# An antibody Fv against the helical face of a BolA protein

An arginine on a helix of the target lay where the two antibody chains met, touched by both VH and VL. The target was a BolA family transcriptional regulator from unclassified Candidatus Pelagibacter, possibly a single domain of it. All structures and binding changes here were predictions, and experiments might show otherwise.

Target sequence: MKLEDNIKLKLEKNFSISNIKVVNNSKYHSNHKDSPNNNNSHFLIKIQNRSLSKENKLLVHRQIYSILKDEMKIIHALEIQISE

Starting Fv: VH: EVQLQESGPSLVKPSQTLSLTCSVTGDPITSDFWSWIRKFPGNKLEYMGYISDDDETYYHPSLKSRISITRDTSKNQYYLQLNSVTTEDTATYYCASEFSLVWGAGTTVTVSS VL: DIVLTQSPATLSVTPGDSVSLSCRASQSVGDFFHWYQQKSHESPRLLIKYADDLESGIPSRFSGSGSGTDFTLSINSVETEDFGMYFCQQAFTEPTTFGGGTKLEIK

Computed backbone of the complex, before any changes:
Amino acid sequence: MKLEDNIKLKLEKNFSISNIKVVNNSKYHSNHKDSPNNNNSHFLIKIQNRSLSKENKLLVHRQIYSILKDEMKIIHALEIQISE
Amino acid sequence: EVQLQESGPSLVKPSQTLSLTCSVTGDPITSDFWSWIRKFPGNKLEYMGYISDDDETYYHPSLKSRISITRDTSKNQYYLQLNSVTTEDTATYYCASEFSLVWGAGTTVTVSS
Amino acid sequence: DIVLTQSPATLSVTPGDSVSLSCRASQSVGDFFHWYQQKSHESPRLLIKYADDLESGIPSRFSGSGSGTDFTLSINSVETEDFGMYFCQQAFTEPTTFGGGTKLEIK
Repeated sequence: MKLEDNIKLKLEKNFSISNIKVVNNSKYHSNHKDSPNNNNSHFLIKIQNRSLSKENKLLVHRQIYSILKDEMKIIHALEIQISE
Repeated sequence: EVQLQESGPSLVKPSQTLSLTCSVTGDPITSDFWSWIRKFPGNKLEYMGYISDDDETYYHPSLKSRISITRDTSKNQYYLQLNSVTTEDTATYYCASEFSLVWGAGTTVTVSS
Repeated sequence: DIVLTQSPATLSVTPGDSVSLSCRASQSVGDFFHWYQQKSHESPRLLIKYADDLESGIPSRFSGSGSGTDFTLSINSVETEDFGMYFCQQAFTEPTTFGGGTKLEIK
């Protein structure tokens, strides 16, 4: 299972929502050398949910980082976008 | 690896504005939320506030009338302004990332006439 | 504001001793809780995130435990490089708050 699929499933389960898109942007940041994580380094998470978009943004981001703490051992950069 | 470095004056006169810069390397500042924290003499830490990845800010209520946090994504820097300082604002000021939990080395600012 | 109370304020030990540092929150913070080390004239260094998750690059002699209101940082077999200040942080709600610190010093 690709890392982006695992991230999507974990977030959908923990937030009980289904409008989550995870984009692997690692190819746009690869220096194409000996890094073992070149293909799993940069991710974008898009969440479309009116309720979450109205919550305290910092606290929602902290929840996401907590849910994904094991995945963050592999990921170098994570961008999170929450919209209505 | 993200690194943060504070810069600015070490001495500010009472009633002036304290202005500090945090320079961020290793990651773009659009990838985290960025905070200012200060340590008073006696080792008490105070969280001052943050700026988000889309320029939203939070300020500690005790500072809300005097503080401003801004950023410049083209320079990969963010800034603290604290107006109308008093000797009570003497502290070591740190910039820090909210999610990677990395701190700068700190810069000591003395407010004195 | 959530008050974090660290104890003891100072802990005097001999290298090789094992120690535990306590931090208690005035209300539950779940596991949104971090431990830092700060040596003189250095930036704070993250040791433990989310109560029990050891930060990459931190020696395995450090460990964290607890949840809710009572948290413990443990150091098994203290080394000379471990002396310094230790403080806790809650990141559960705004404003983020910190403990007053525990100084770990040589006996």

Numbering ran sequentially along each chain, and binder residues are marked VH or VL. The arginine, target R62, began in a salt bridge with VH E98 and in hydrogen bonds with VL T96 and the VL A91 backbone. VH F33 and F99 rested against target L58 and H61, while binder aspartates paired with target K57, K69 and K73.

## The loops around target R62 and K57

The first mutant combined VH E to W at position 98 and F to Q at position 99 with VL F to Y at position 32. Computed binding went down sharply. In CDR-H3, E98 had supplied a charge partner for target R62, and F99 had covered target L58, H61, R62 and Y65. No reliable pose emerged, so losing these contacts was only a likely cause.

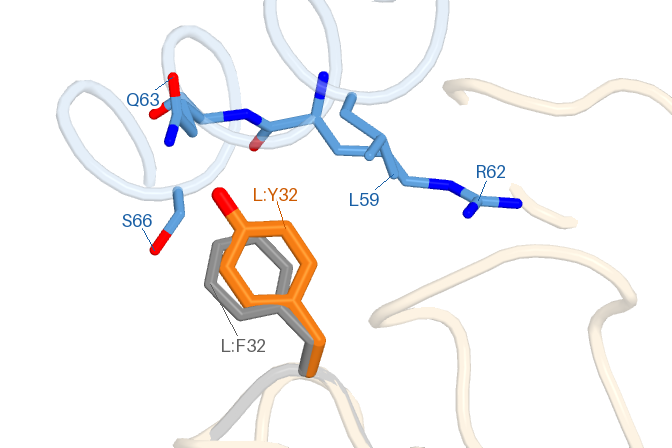
VL F to Y at position 32, overlaid on the earlier pose, with the old side chain gray, the new one orange and target L59, R62, Q63 and S66 blue. Throughout, dashed lines are the polar contacts of just the one model drawn; the description keeps to bonds found in a majority of the models.

With F to Y at both positions 32 and 92 of VL, computed binding went down. F32 in CDR-L1 had lain against target R62, Q63 and S66, whereas F92 in CDR-L3 only grazed the helix. The mutant's placement was uncertain, leaving the cost of the added hydroxyls unexplained.

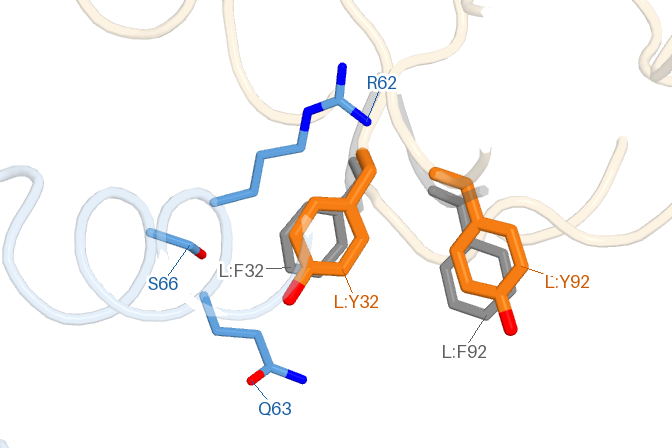
VL F to Y at positions 32 and 92, with target R62, Q63 and S66.

VH S to D at position 52 came with VL D to E at position 31 and F to Y at position 32, and computed binding went up. In CDR-H2, the serine had scarcely reached target K57, but the aspartate formed a salt bridge with it. VL Y32 kept the phenylalanine's contacts, VL E31 made no lasting contact, and VL D53 now leaned on target K69. The new charge pair was a plausible contributor, though never tested alone. All three substitutions entered the baseline.

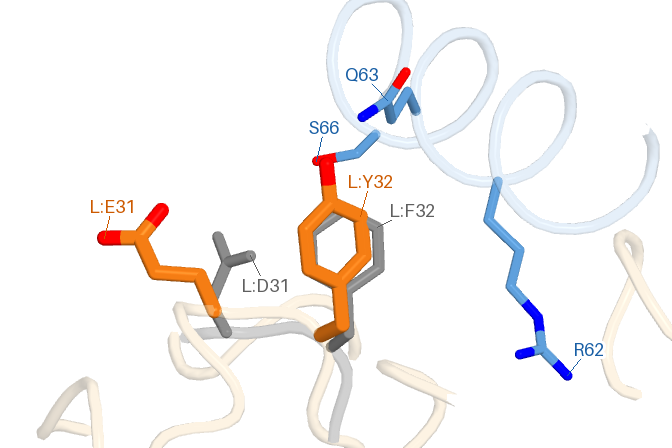
VL F to Y at position 32 and D to E at position 31, with target R62, Q63 and S66.

The next mutant carried VH D to T at position 53, VH F to N at position 99 and VL T to R at position 96. Computed binding went down steeply. The substitutions removed a salt bridge to target K57, took an aromatic ring off the helix and put a positive charge near target R62. Any of these could have mattered, and no dependable pose separated them.

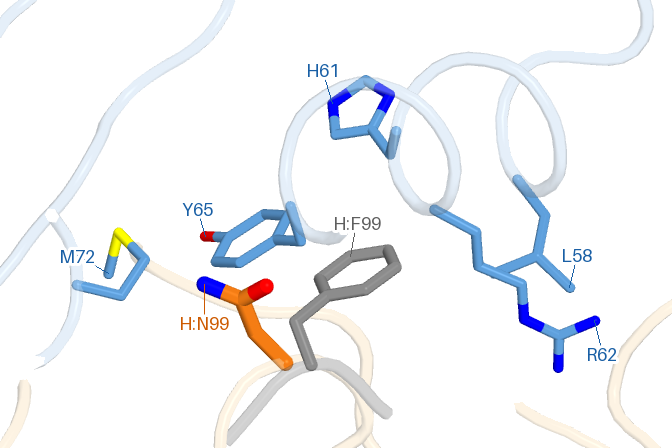
VH F to N at position 99, overlaid on the earlier pose, with target L58, H61, R62 and Y65.

VH D to W at position 54 and E to F at position 98, plus VL D to R at position 53, also sent computed binding far down. The original residues had paired with target K57, R62 and K73, respectively. The complex could not be modelled with confidence, but stripping acids from the loops probably suited this basic surface poorly.

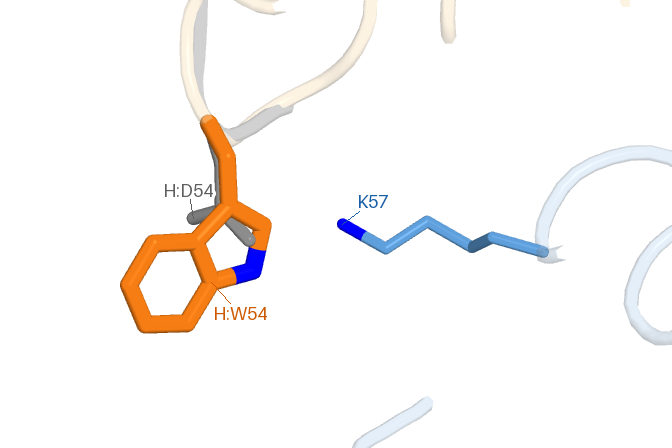
VH D to W at position 54, overlaid on the earlier pose, with target K57.

## Along the helix from target L58 to S66

Pairing VH F to Y at position 33 with VL Y to R at position 32 drove computed binding down sharply. F33 in CDR-H1 had sat against target K57, L58 and H61, and VL Y32 against target R62, Q63 and S66. The incoming arginine may have repelled target R62, although its position remained uncertain.

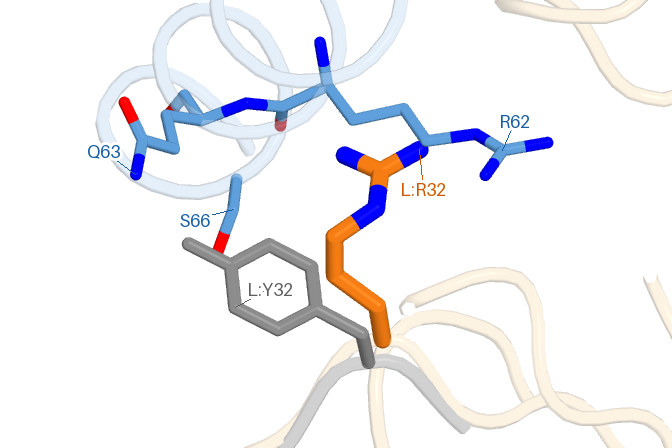
VL Y to R at position 32, overlaid on the earlier pose, with target R62, Q63 and S66.

In VL, Y to R at position 32 was then joined by Y to P at position 50 and F to L at position 92. Computed binding went down a long way. Y50 in CDR-L2 had spread across target Y65, S66 and K69, a surface proline could hardly cover. Proline might also have bent the loop, but there was no trustworthy pose to check.

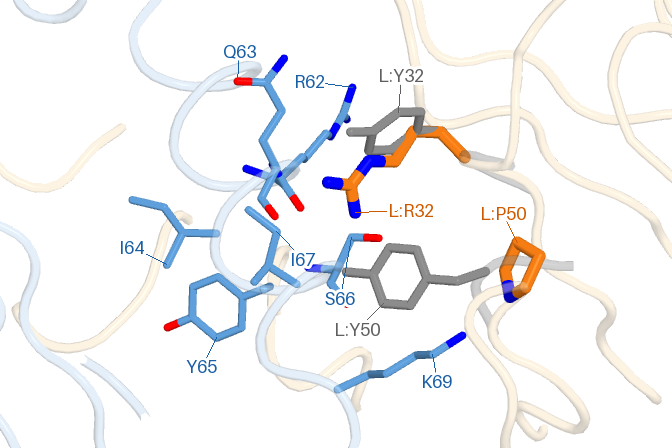
VL Y to P at position 50 and Y to R at position 32, overlaid on the earlier pose, with target R62, Q63, Y65, S66 and K69.

On its own, VH F to Y at position 99 brought computed binding down. Phenylalanine had touched target L58, H61, R62 and Y65, and tyrosine retained only Y65. VL Y50 also lost its packing against target K69, as did VL E94 against target L58. The hydroxyl seemed to fit poorly here, displacing the ring.

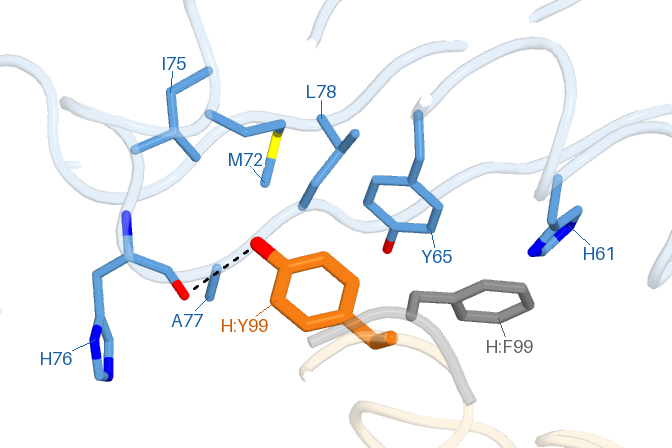
VH F to Y at position 99, with target H61, Y65, M72 and L78.

After VH E to A at position 98 and VL F to I at position 92, computed binding went down heavily. Alanine could not replace the glutamate's salt bridge to target R62 and offered less surface to target L58. That looked more consequential than altering the glancing contact of VL F92, but the substitutions came together and the pose was unresolved.

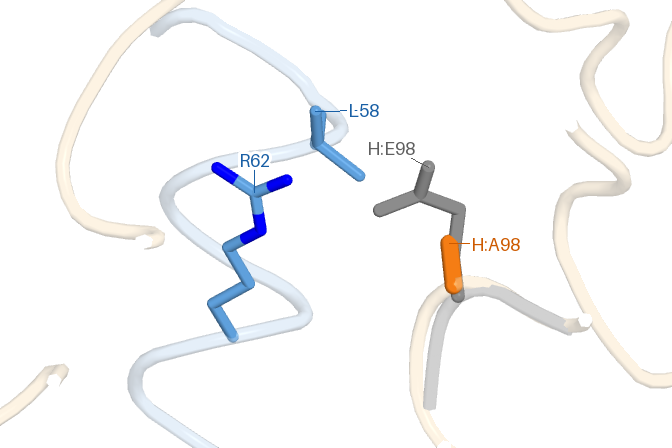
VH E to A at position 98, overlaid on the earlier pose, with target L58 and R62.

For VH F to Y at position 33 with VL F to N at position 92, computed binding went down. Both substitutions added polarity, the first against target K57, L58 and H61 and the second near target L59. Without a credible pose, neither could be singled out.

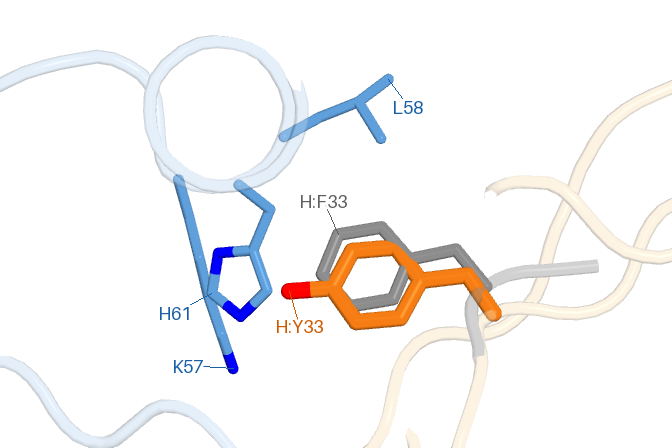
VH F to Y at position 33, with target K57, L58 and H61.

Another mutant joined VH D to S at position 27 and E to D at position 98 with VL L to Q at position 54, and computed binding went down. The shorter VH D98 still touched target L58 and paired with target R62, while VL position 54 stayed out of steady contact. In CDR-H1, serine lost the aspartate's hydrogen bond to target H76, a possible source of the decline.

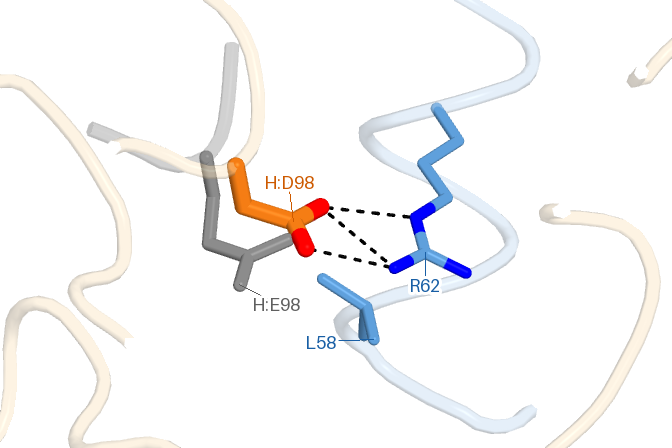
VH E to D at position 98, with target L58 and R62.

VH F to T at position 99 with VL A to Y at position 91 took computed binding far down. The small VL A91 had nestled against target R62, hydrogen bonding through its backbone. Tyrosine may have crowded that spot while threonine left the VH side underfilled, though the mutant had no settled placement.

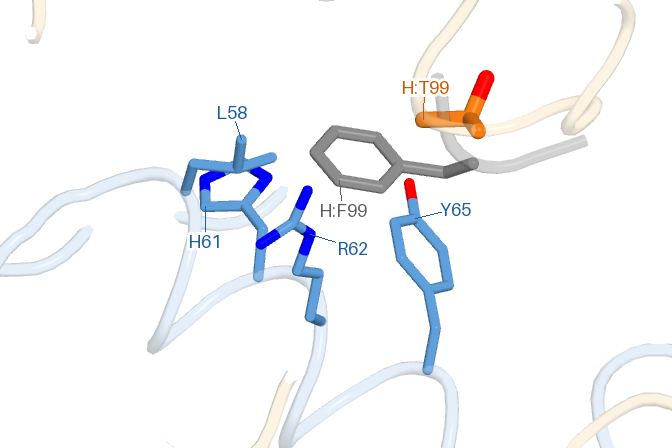
VH F to T at position 99, with target L58, H61, R62 and Y65.

With only VH F to T at position 33, computed binding went down sharply. No reliable pose remained, but this time the loss belonged to a single substitution. A short, polar side chain presumably could not stand in for the ring spanning target K57, L58 and H61.

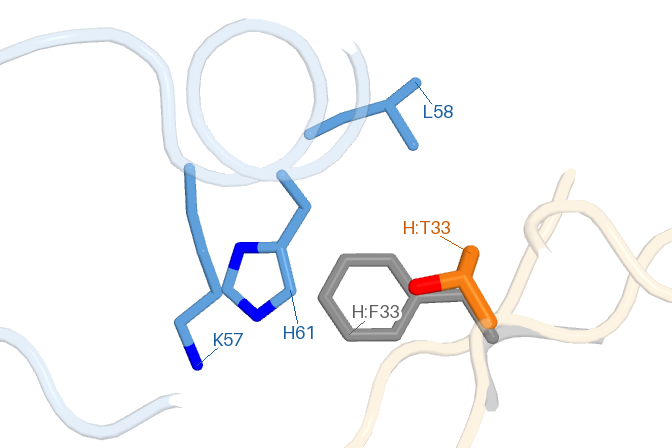
VH F to T at position 33, overlaid on the earlier pose, with target K57, L58 and H61.

VH F to Y at position 99 returned alongside VL Y to K at position 50 and D to N at position 53. Computed binding went down steeply. CDR-L2 gave up its aromatic contact with the helix and its charge partner for target K73, and gained a lysine near target K69. These changes probably compounded the cost of VH Y99, although the new contacts were uncertain.

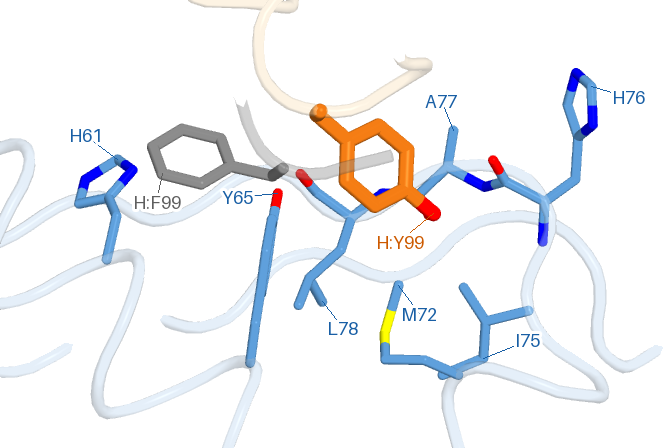
VH F to Y at position 99, with target H61, Y65, M72 and L78.

When VH F to L at position 33 accompanied VL D to S at position 53, computed binding again went far down. Leucine was nonpolar but lacked the flat face that had met target L58 and H61, and serine could not form a salt bridge with target K73. The pose was too doubtful to apportion the loss.

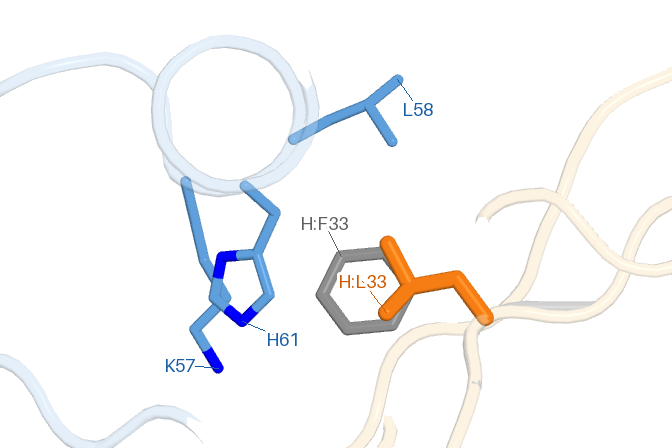
VH F to L at position 33, overlaid on the earlier pose, with target K57, L58 and H61.

## CDR-H1 and the surface beside the helix

The lone substitution VH I to Y at position 29 made computed binding go up. Isoleucine had made no persistent contact, whereas tyrosine reached target Y65, M72 and H76. The larger side chain apparently extended the interface beyond the helix. This mutant became the baseline.

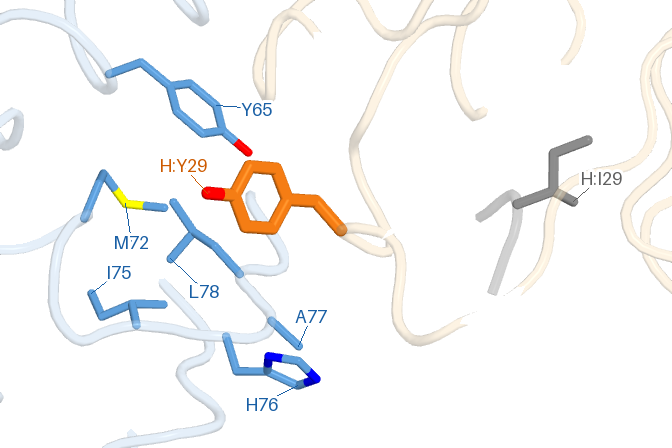
VH I to Y at position 29, with the old binder overlaid on the new pose, beside target Y65, M72 and H76.

From there, VH Y to H at position 29 and F to M at position 99 sent computed binding up by a large margin. VH H29 lay against a different patch, target H29 and H42, and its backbone hydrogen bonded to that of target E79 in a strand. VH M99 kept target H61 and Y65 but let go of L58 and R62.

Elsewhere, VH D27 gained a hydrogen bond to target H42 and contact with target A77, and VH E56 replaced VH D53 as a partner of target K57. VL Y50 lost its packing on target K69, and VL E94 on target L58. Flexible, nonpolar methionine may have let CDR-H1 settle against the strand, but neither substitution was tested separately. Both were kept.

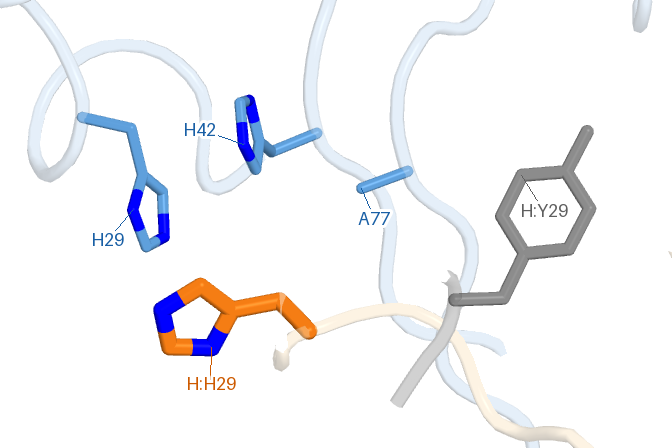
VH Y to H at position 29, with the old binder overlaid on the new pose, beside target H29, H42 and A77.

## The whole interface

That last mutant was the best overall, with computed binding far above the start. It differed from the starting Fv by VH H29, D52 and M99 and VL E31 and Y32.

Final Fv: VH: EVQLQESGPSLVKPSQTLSLTCSVTGDPHTSDFWSWIRKFPGNKLEYMGYIDDDDETYYHPSLKSRISITRDTSKNQYYLQLNSVTTEDTATYYCASEMSLVWGAGTTVTVSS VL: DIVLTQSPATLSVTPGDSVSLSCRASQSVGEYFHWYQQKSHESPRLLIKYADDLESGIPSRFSGSGSGTDFTLSINSVETEDFGMYFCQQAFTEPTTFGGGTKLEIK

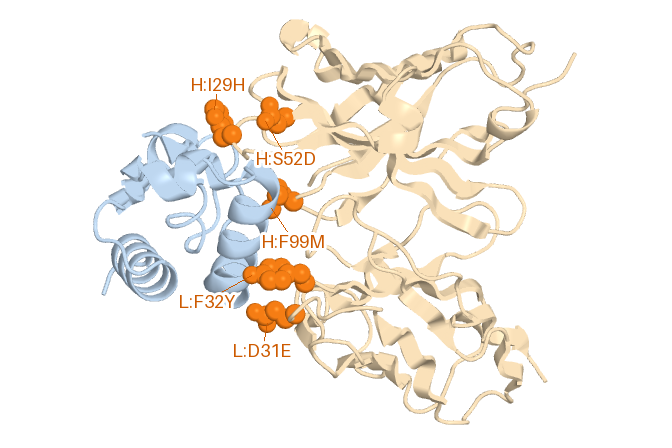
The final complex, with the target pale blue, the binder pale orange and side chains that differ from the start as orange spheres.

The predictions favored acids facing the target's basic helix: VH D52, D54 and E56 at K57, VH E98 at R62, and VL D52 and D53 at K69 and K73. Between these, they favored phenylalanine at VH 33 and a sizeable nonpolar residue, methionine or phenylalanine, at VH 99. The best design also kept aromatics at VL 32 and 50 and a small residue at VL 91, though the evidence for these came from combined substitutions. Its CDR-H1 reached beyond the helix, with VH D27 hydrogen bonding to target H42 and H76, and VH H29, T30 and S31 to the target backbone from L78 to I80.

The clearest things to avoid, by these predictions, were threonine at VH 33 and tyrosine at VH 99. The combined mutants also argued against other polar residues at VH 99, removing the interface acids, and placing positive charges near the target's arginine and lysines.